The starting design was an antibody Fv of 222 residues, modelled against COMM domain-containing protein 3 from Clastoptera arizonana. It sat on a largely helical surface, which it gripped with loops from both chains. All structures and effects described here are computed predictions, plausible but untested by experiment.

Target sequence, possibly a single domain of the protein: MQLSPQVGIGLKRLTNQNLISDDTFKQILQTSSIILKNPESSLDKNLNHLCGSKGDIVKESFASLLTLFVESARHDLDSITFSSFLESYSTNSSRISNIVKVYNHFKDSFQQSLKHIGTFFPQIINVHWRLDKLL

Starting design: VH: QVQLQQSGAELVKPGASVKLSCKASGYTFTDYYIYWVKQRPGQGLEWIGEIDMDDGDTNFNEKFKSKATLTVDKSSSTAYMQLSSLTSEDSAVYYCTRGIFSSYWGQGTLVTVSA VL: DIQMTQSPASLSVSVGETVTITCRASENIGAGLAWYQQKQGKSPQLLVYAGYLVDDGVPSRFSGSGSGTQYSLKINSLQSEDFGSYYCQHAYKDLITFGGGTKLEIK

Backbone model:
Amino acid sequence: MQLSPQVGIGLKRLTNQNLISDDTFKQILQTSSIILKNPESSLDKNLNHLCGSKGDIVKESFASLLTLFVESARHDLDSITFSSFLESYSTNSSRISNIVKVYNHFKDSFQQSLKHIGTFFPQIINVHWRLDKLL
Amino acid sequence: QVQLQQSGAELVKPGASVKLSCKASGYTFTDYYIYWVKQRPGQGLEWIGEIDMDDGDTNFNEKFKSKATLTVDKSSSTAYMQLSSLTSEDSAVYYCTRGIFSSYWGQGTLVTVSA
Amino acid sequence: DIQMTQSPASLSVSVGETVTITCRASENIGAGLAWYQQKQGKSPQLLVYAGYLVDDGVPSRFSGSGSGTQYSLKINSLQSEDFGSYYCQHAYKDLITFGGGTKLEIK
Repeated sequence: MQLSPQVGIGLKRLTNQNLISDDTFKQILQTSSIILKNPESSLDKNLNHLCGSKGDIVKESFASLLTLFVESARHDLDSITFSSFLESYSTNSSRISNIVKVYNHFKDSFQQSLKHIGTFFPQIINVHWRLDKLL
Repeated sequence: QVQLQQSGAELVKPGASVKLSCKASGYTFTDYYIYWVKQRPGQGLEWIGEIDMDDGDTNFNEKFKSKATLTVDKSSSTAYMQLSSLTSEDSAVYYCTRGIFSSYWGQGTLVTVSA
Repeated sequence: DIQMTQSPASLSVSVGETVTITCRASENIGAGLAWYQQKQGKSPQLLVYAGYLVDDGVPSRFSGSGSGTQYSLKINSLQSEDFGSYYCQHAYKDLITFGGGTKLEIK
């Protein structure tokens, strides 16, 4: 699995306590769970709870995290492989552990949703459209 | 060290207004919202509203939209909440907090509305 | 909009017992739920966020679970410092609602 350099930068920022506080990190994980499990959720409204109108670093880190989750699920990465991949970007073991927990929590249901493309395809397109705007 | 320091207790009469403060320190305050929460004695927590510390943009629980006014002073890193037309229902502890699922809460400000 | 029903409203238990507190939402909130502990005279303290992620520094005897409309906070082997009030909170569709609370008392 290969990610763009920009996604790699966002993942490094996501796990950097000097750039993204513990509170903001928790909100990013929370918002990720909402979007991935609730495709009718408004992306703009959930992002407003993260950082108002000026959190470009936060928005980029969030978009990078969503890309990581989707690509890892598409490649069927197990928890050990997913964790090892994240460790190439950061030594922040607490944040890596929590990101892995979110991946494990949503992975199976998300992969089942991908098997029913007609049911969830418009919502996946909407997420990609907003991620492109954030990036 | 992140800290939210709230103003002291207020004793006010019905019909008056009160202005509460929440001073932020130990972080880049313009990156966060400040949220306000009400707790009546012996009761649960109620979200009042939120303010962006950078541009002053606000969002409110509809129940409080006509009761509360939120403002910010960027130069002092201080959020303010004004409560108007006070009644006994407004007697409560009021908290400020950073973010939706925050580990950082102010100590609370007791407001007592008494004739 | 979203109604949050928290149960029980109060609970009298002994140290060492296992406690489960539930929070039900009127619609699917997608794990957009947190749990707080509030000791008397103190500000709320975050325990669990995203429905199941335990905050740093919170004892391992606390756990969160659930999905969709029903979420639970579980306290295994209750300790004397665990007495107080517990609240669930959701933040979904720009609404923030707290549950009614659960007061946990020593039996």

Binder residues carry the prefix H: or L: for the heavy or light chain, and target residues carry none. Numbering is sequential along each chain.

At the outset, salt bridges joined H:Arg98 to Asp23, H:Asp54 to Lys54 and L:Asp55 to Lys26. H:Tyr35 hydrogen-bonded to His49, and the backbone of L:Ala50 to Gln30. The framework residue L:Tyr49 lay against Lys26 and Leu29, while L:Tyr52 and L:Leu53 covered a patch formed by Leu29, Lys101, Val102 and His105. Each trial altered the best design so far, called the parent sequence, and was judged against it.

Trial 1 combined H:Tyr35→Asn with L:Tyr49→Asp. In their presence, predicted binding appeared greatly diminished. The tyrosines had supplied the bond to His49 and the packing against Lys26 and Leu29, and without them the binder could not be placed reliably. Losing both rings probably removed too much contact surface, but neither change could be blamed individually. Both were discarded.

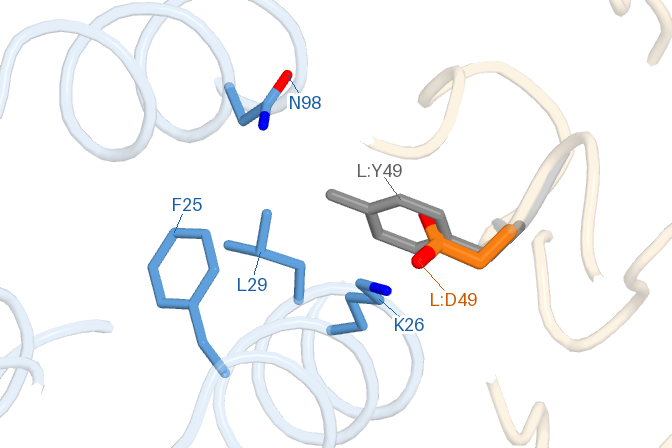
L:Tyr49→Asp laid onto the parent pose near Phe25, Lys26, Leu29 and Asn98, with the old side chain gray, the new one orange and target residues blue. The close-ups each come from a single predicted structure, whose polar contacts are dashed; only those that persist from model to model count as bonds in the text.

When the binder underwent H:Ser103→Lys and L:Ala50→Tyr in trial 2, the complex was expected to form far less readily. H:Ser103 had hydrogen-bonded to Lys26, and L:Ala50 had fitted against Gln30. No dependable pose emerged, so repulsion between the lysines and crowding by the tyrosine were only possible explanations. The parent sequence was kept.

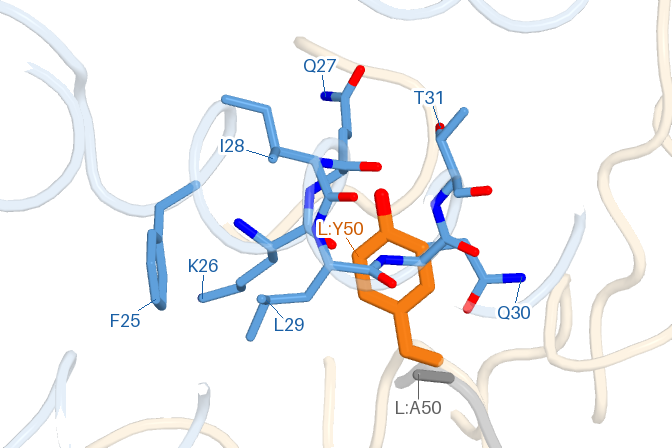
L:Ala50→Tyr laid onto the parent pose, beside the target stretch from Phe25 to Thr31.

In trial 3 the change was L:Asp56→Asn, and the predicted outcome was essentially unchanged affinity. The aspartate had stood close to the like charge of Asp22, whereas the neutral amide only grazed Asp22 and Ser94. Removing such a pairing can help, but this one apparently cost little, perhaps because water screened it. The aspartate stayed.

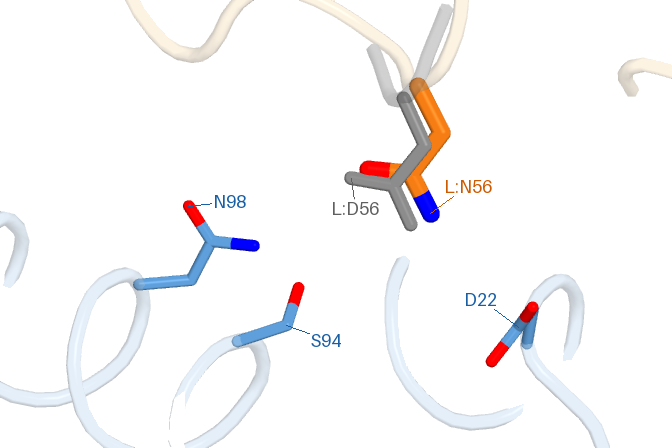
L:Asp56→Asn with target Asp22, Ser94 and Asn98.

Trial 4, H:Ser102→Tyr with L:Leu53→Thr, was predicted to reduce affinity relative to the parent sequence. The serine had brushed Asp23, and the tyrosine found no lasting partner. The threonine touched Asn98 but gave up the leucine's packing against Leu29 and Lys101. The bond from H:Ser103 to Lys26 and the contact of L:Tyr52 with Val102 also disappeared. Poorer nonpolar coverage was a plausible cause, although the two changes were not separated. Neither was kept.

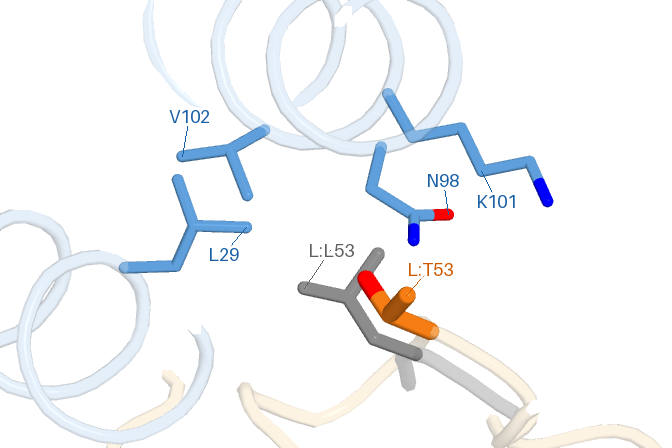
L:Leu53→Thr with target Leu29, Asn98, Lys101 and Val102.

With L:Ala50→Tyr alone, in trial 5, modelled binding appeared greatly diminished. The alanine's close fit and backbone bond to Gln30 gave way to a complex with no reliable arrangement. This change was therefore sufficient for a loss like that of trial 2, leaving the effect of H:Ser103→Lys unknown. Where the backbone itself reached the target, there was probably no room for a large ring. The alanine was retained.

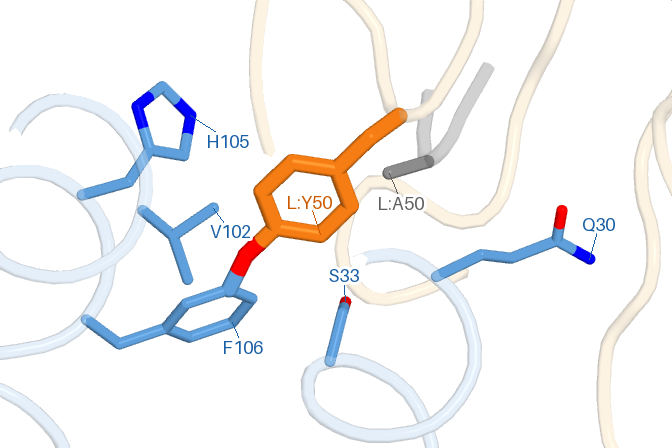
L:Ala50→Tyr with target Gln30, Ser33, Val102, His105 and Phe106.

After L:Tyr49→Ser in trial 6, the complex was predicted to form less readily. The serine touched and hydrogen-bonded to Gln30, in place of the ring's packing against Lys26 and Leu29. The binder shifted, gaining heavy-chain contacts with Gln27, His49 and Ser53 but separating L:Leu53 from Leu29 and L:Tyr92 from Ile34. A new hydrogen bond seemingly could not replace a broad side chain that helped seat the light chain, and the change was dropped.

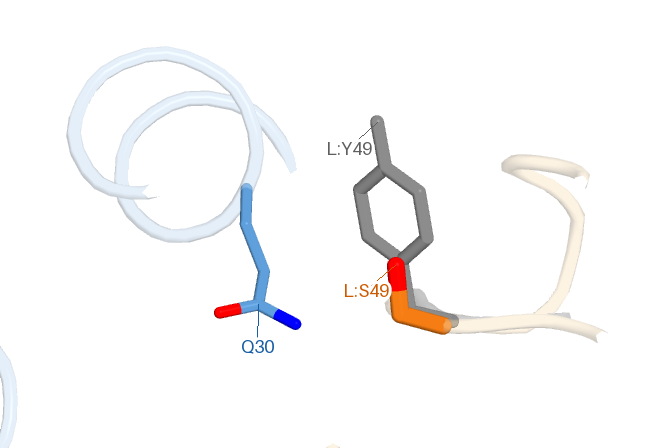
L:Tyr49→Ser beside target Gln30, with the parent binder laid onto the new pose.

Trial 7 paired H:Ser102→Ala with L:Tyr49→Ala, and the prediction was a loss of affinity. H:Ala102 made no consistent contact, while L:Ala49 rested against Gln30. The pose shifted again, and although H:Glu50 gained a bond to His49, L:Tyr92 lost Ile34. The resemblance to trial 6 pointed toward the missing ring, without excluding an effect of the heavy-chain change. The parent sequence stood.

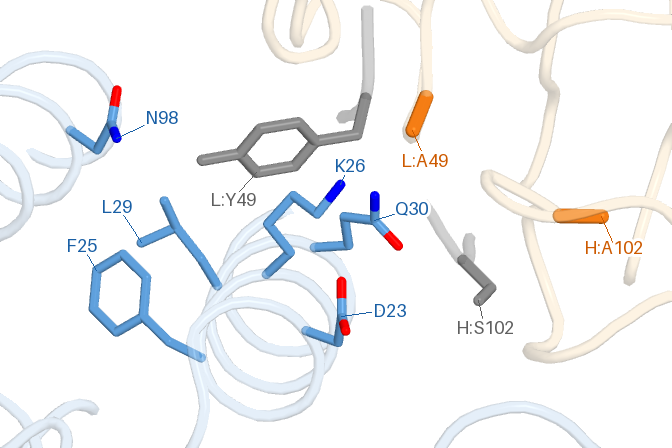
L:Tyr49→Ala and H:Ser102→Ala with target residues including Asp23, Lys26, Leu29 and Gln30.

In trial 8, L:Asp94→Lys was predicted to enhance affinity over the parent sequence. This CDR-L3 position made only glancing contacts, with Lys45 and His49 before and with Asp44 and Lys45 afterward. Elsewhere, H:Asp31 gained a backbone-to-backbone bond with Lys54, H:Tyr32 met Ser53, and H:Tyr33 moved from Gly52 to His49. A positive charge may have suited Asp44, but with Lys45 also nearby, the local contacts did not clearly explain the gain. The variant became the parent sequence.

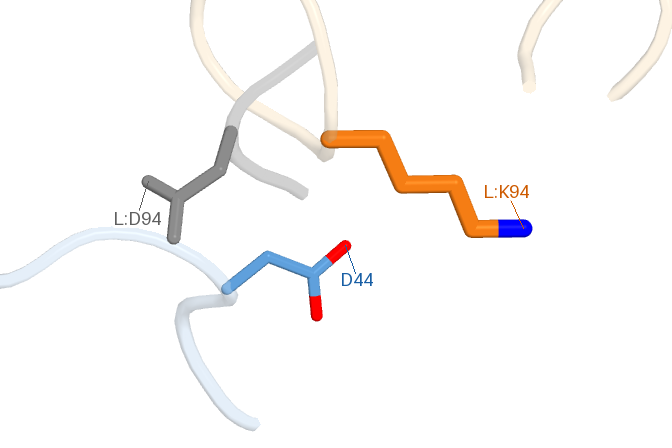
L:Asp94→Lys near target Asp44, with the earlier binder laid onto the new pose.

In the presence of L:Tyr52→Phe, in trial 9, computed binding appeared unaffected. The tyrosine had by now been bonding to Ser33 and lying against His105. Phenylalanine, lacking the hydroxyl, lost that bond but nestled among Lys101, Val102, His105 and Phe106. Wider packing apparently balanced the lost polar contact, and the change was not carried forward.

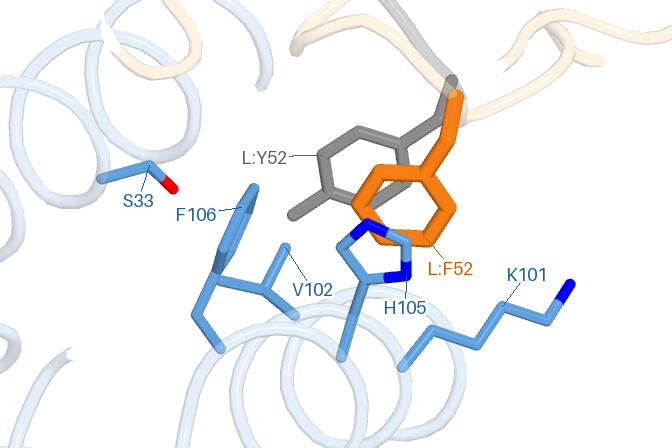
L:Tyr52→Phe with target Ser33, Lys101, Val102, His105 and Phe106.

With H:Gly99→Ser and L:Tyr92→Leu in trial 10, the complex was expected to form about as readily as before. The glycine in CDR-H3 had scarcely reached Gln27, whereas serine pressed against it and bonded to Asp23. Leucine preserved the tyrosine's contacts with Ile34 and Leu43, suggesting that this nonpolar patch could accept an aliphatic partner too. The added contacts brought no net benefit, and neither change was adopted.

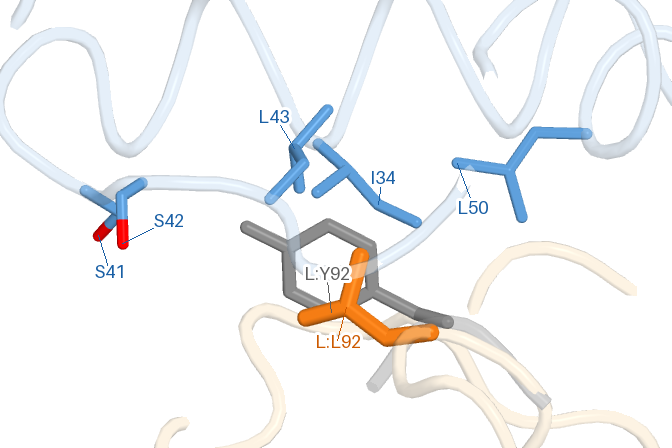
L:Tyr92→Leu with target Ile34, Ser41, Ser42, Leu43 and Leu50.

For trial 11, H:Tyr32→Lys, the predicted outcome was no appreciable change in affinity. The CDR-H1 tyrosine had bonded to Thr24 and lain against Gly52 and Ser53, while the lysine held no stable contact. The salt bridge from H:Arg98 to Asp23 was also lost. New contacts from H:Thr30 to Thr24 and Val58, and from H:Tyr35 to His49, may have compensated. The tyrosine was kept.

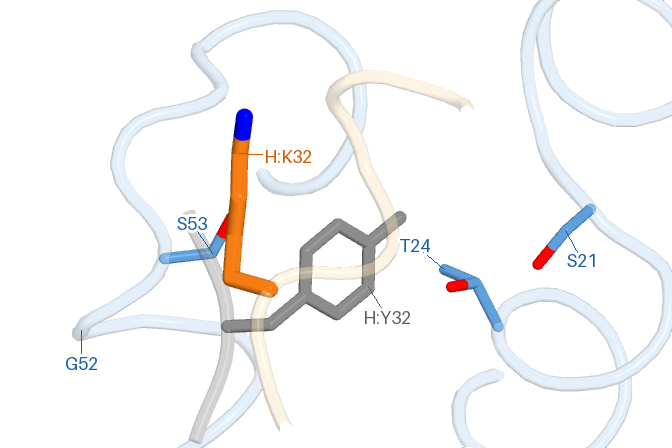
H:Tyr32→Lys with target Ser21, Thr24, Gly52 and Ser53.

Trial 12, L:Ala91→Asn, was predicted to enhance affinity compared with the parent sequence. This CDR-L3 residue exchanged a faint contact with Leu50 for a faint one with Gln30. Around it, L:Tyr92 gained Ser41, H:Arg98 packed against Asp23 and H:Tyr32 bonded to Ser21, while other heavy-chain contacts lapsed. An amide is a reasonable neighbor for glutamine, but so slight a contact left the gain largely unexplained. The change joined L:Lys94 in the parent sequence.

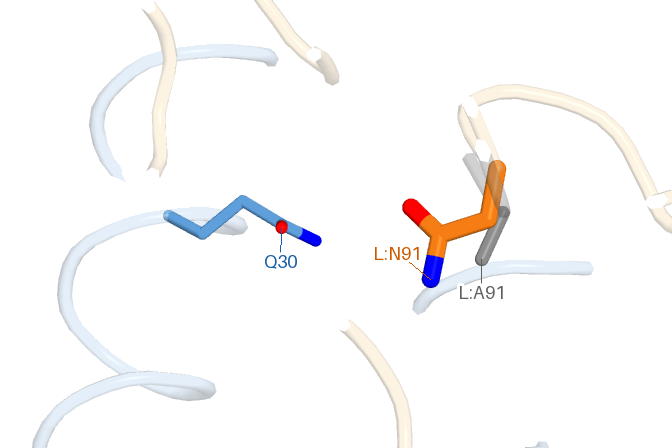
L:Ala91→Asn beside target Gln30.

Trial 13 applied L:Tyr52→Phe to this new parent sequence, and predicted binding again appeared unaffected. As before, the bond to Ser33 was traded for broader packing around His105, this time with some reshuffling of heavy-chain contacts. Agreement between the two backgrounds suggested that the hydroxyl was dispensable, though removing it offered no advantage. The tyrosine remained.

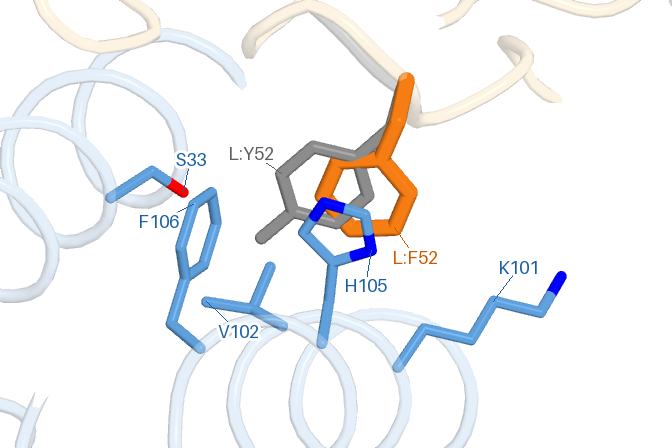
L:Tyr52→Phe among target Ser33, Lys101, Val102, His105 and Phe106.

When the binder underwent H:Tyr33→Phe in trial 14, its complex was predicted to form about as readily. The tyrosine had leaned on His49, whereas phenylalanine had no persistent partner. H:Phe101 gained packing against Lys26 and Gln27, and L:Asn91 bonded to Gln30, perhaps offsetting this loss and others at Asp23 and Thr24. The change was set aside.

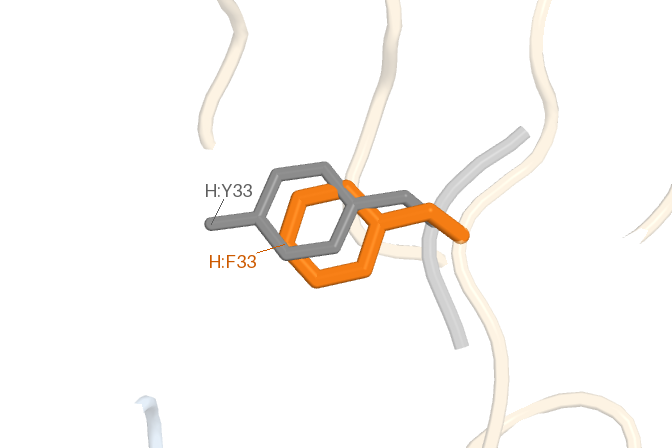
H:Tyr33→Phe, with the parent binder laid onto the new pose and no target residue near enough to draw.

Trial 15 introduced L:Tyr49→Phe, for which the prediction was unchanged affinity. The tyrosine had rested on Lys26, and phenylalanine covered both Lys26 and Leu29. Set beside the losses in the serine and alanine variants, this implied that the ring mattered more than its hydroxyl, probably as a surface for the hydrocarbon stem of the target lysine. The parent sequence was retained.

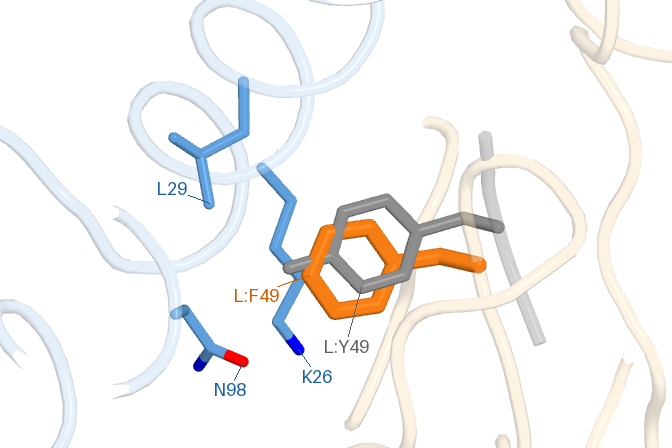
L:Tyr49→Phe with target Lys26, Leu29 and Asn98.

In trial 16, L:Gly30→Leu with L:Ala31→Glu was predicted to enhance affinity over the parent sequence. These small CDR-L1 residues had offered only a backbone bond to Asn38 and a light touch on Ile34. Leucine now packed against both, while glutamate formed a salt bridge with Lys37 and both touched and hydrogen-bonded to His105. Farther away, H:Glu50 gained a salt bridge with Lys45, although H:Ile100 left His49. The longer side chains seemed to complement a mixed nonpolar and basic surface, but their separate contributions were unknown. Both were kept.

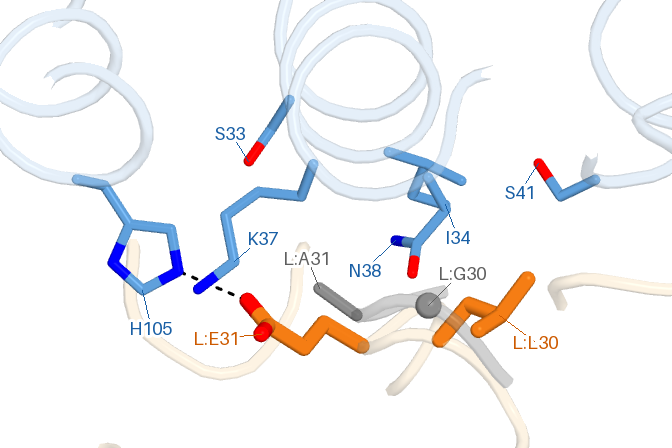
L:Gly30→Leu and L:Ala31→Glu with target Ser33, Ile34, Lys37, Asn38, Ser41 and His105.

The best design overall thus carried L:Gly30→Leu, L:Ala31→Glu, L:Ala91→Asn and L:Asp94→Lys. Its interface was modelled with confidence, and its predicted binding was far better than that of the starting design.

Final design: VH: QVQLQQSGAELVKPGASVKLSCKASGYTFTDYYIYWVKQRPGQGLEWIGEIDMDDGDTNFNEKFKSKATLTVDKSSSTAYMQLSSLTSEDSAVYYCTRGIFSSYWGQGTLVTVSA VL: DIQMTQSPASLSVSVGETVTITCRASENILEGLAWYQQKQGKSPQLLVYAGYLVDDGVPSRFSGSGSGTQYSLKINSLQSEDFGSYYCQHNYKKLITFGGGTKLEIK

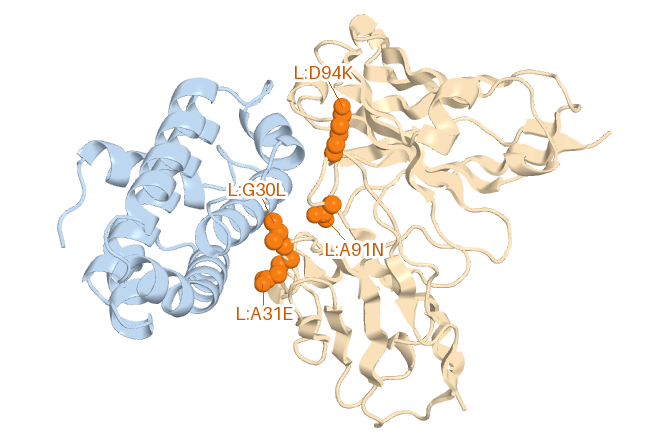
The whole final complex, with the target pale blue, the binder pale orange and the side chains that differ from the start as orange spheres.

Against this target, the predictions favored a binder seated on the helix bearing Lys26, Leu29 and Gln30. That meant an aromatic ring at L:49, a small residue at L:50 with its backbone bonded to Gln30, tyrosine or phenylalanine at L:52, and probably leucine at L:53. They also favored a nonpolar L:30 together with an acidic L:31, facing Ile34, Lys37 and His105. Asparagine at L:91, finally bonded to Gln30, and lysine at L:94 were preferred for less certain reasons. In the best model, H:Phe101 covered Lys26, Gln27 and Gln30, L:Tyr92 covered Ile34 and Leu43, and H:Tyr35 held His49. Opposite charges paired H:Arg98 with Asp23, L:Asp55 with Lys26 and H:Glu50 with Lys45, though these were never varied.

The predictions disfavored a bulky ring at L:50 and a small side chain at L:49. Asparagine at H:35, aspartate at L:49, lysine at H:103, tyrosine at H:102 and threonine at L:53 were suspect, but appeared only in paired changes. Adding a hydrogen bond or removing a like charge did not by itself ensure a predicted gain.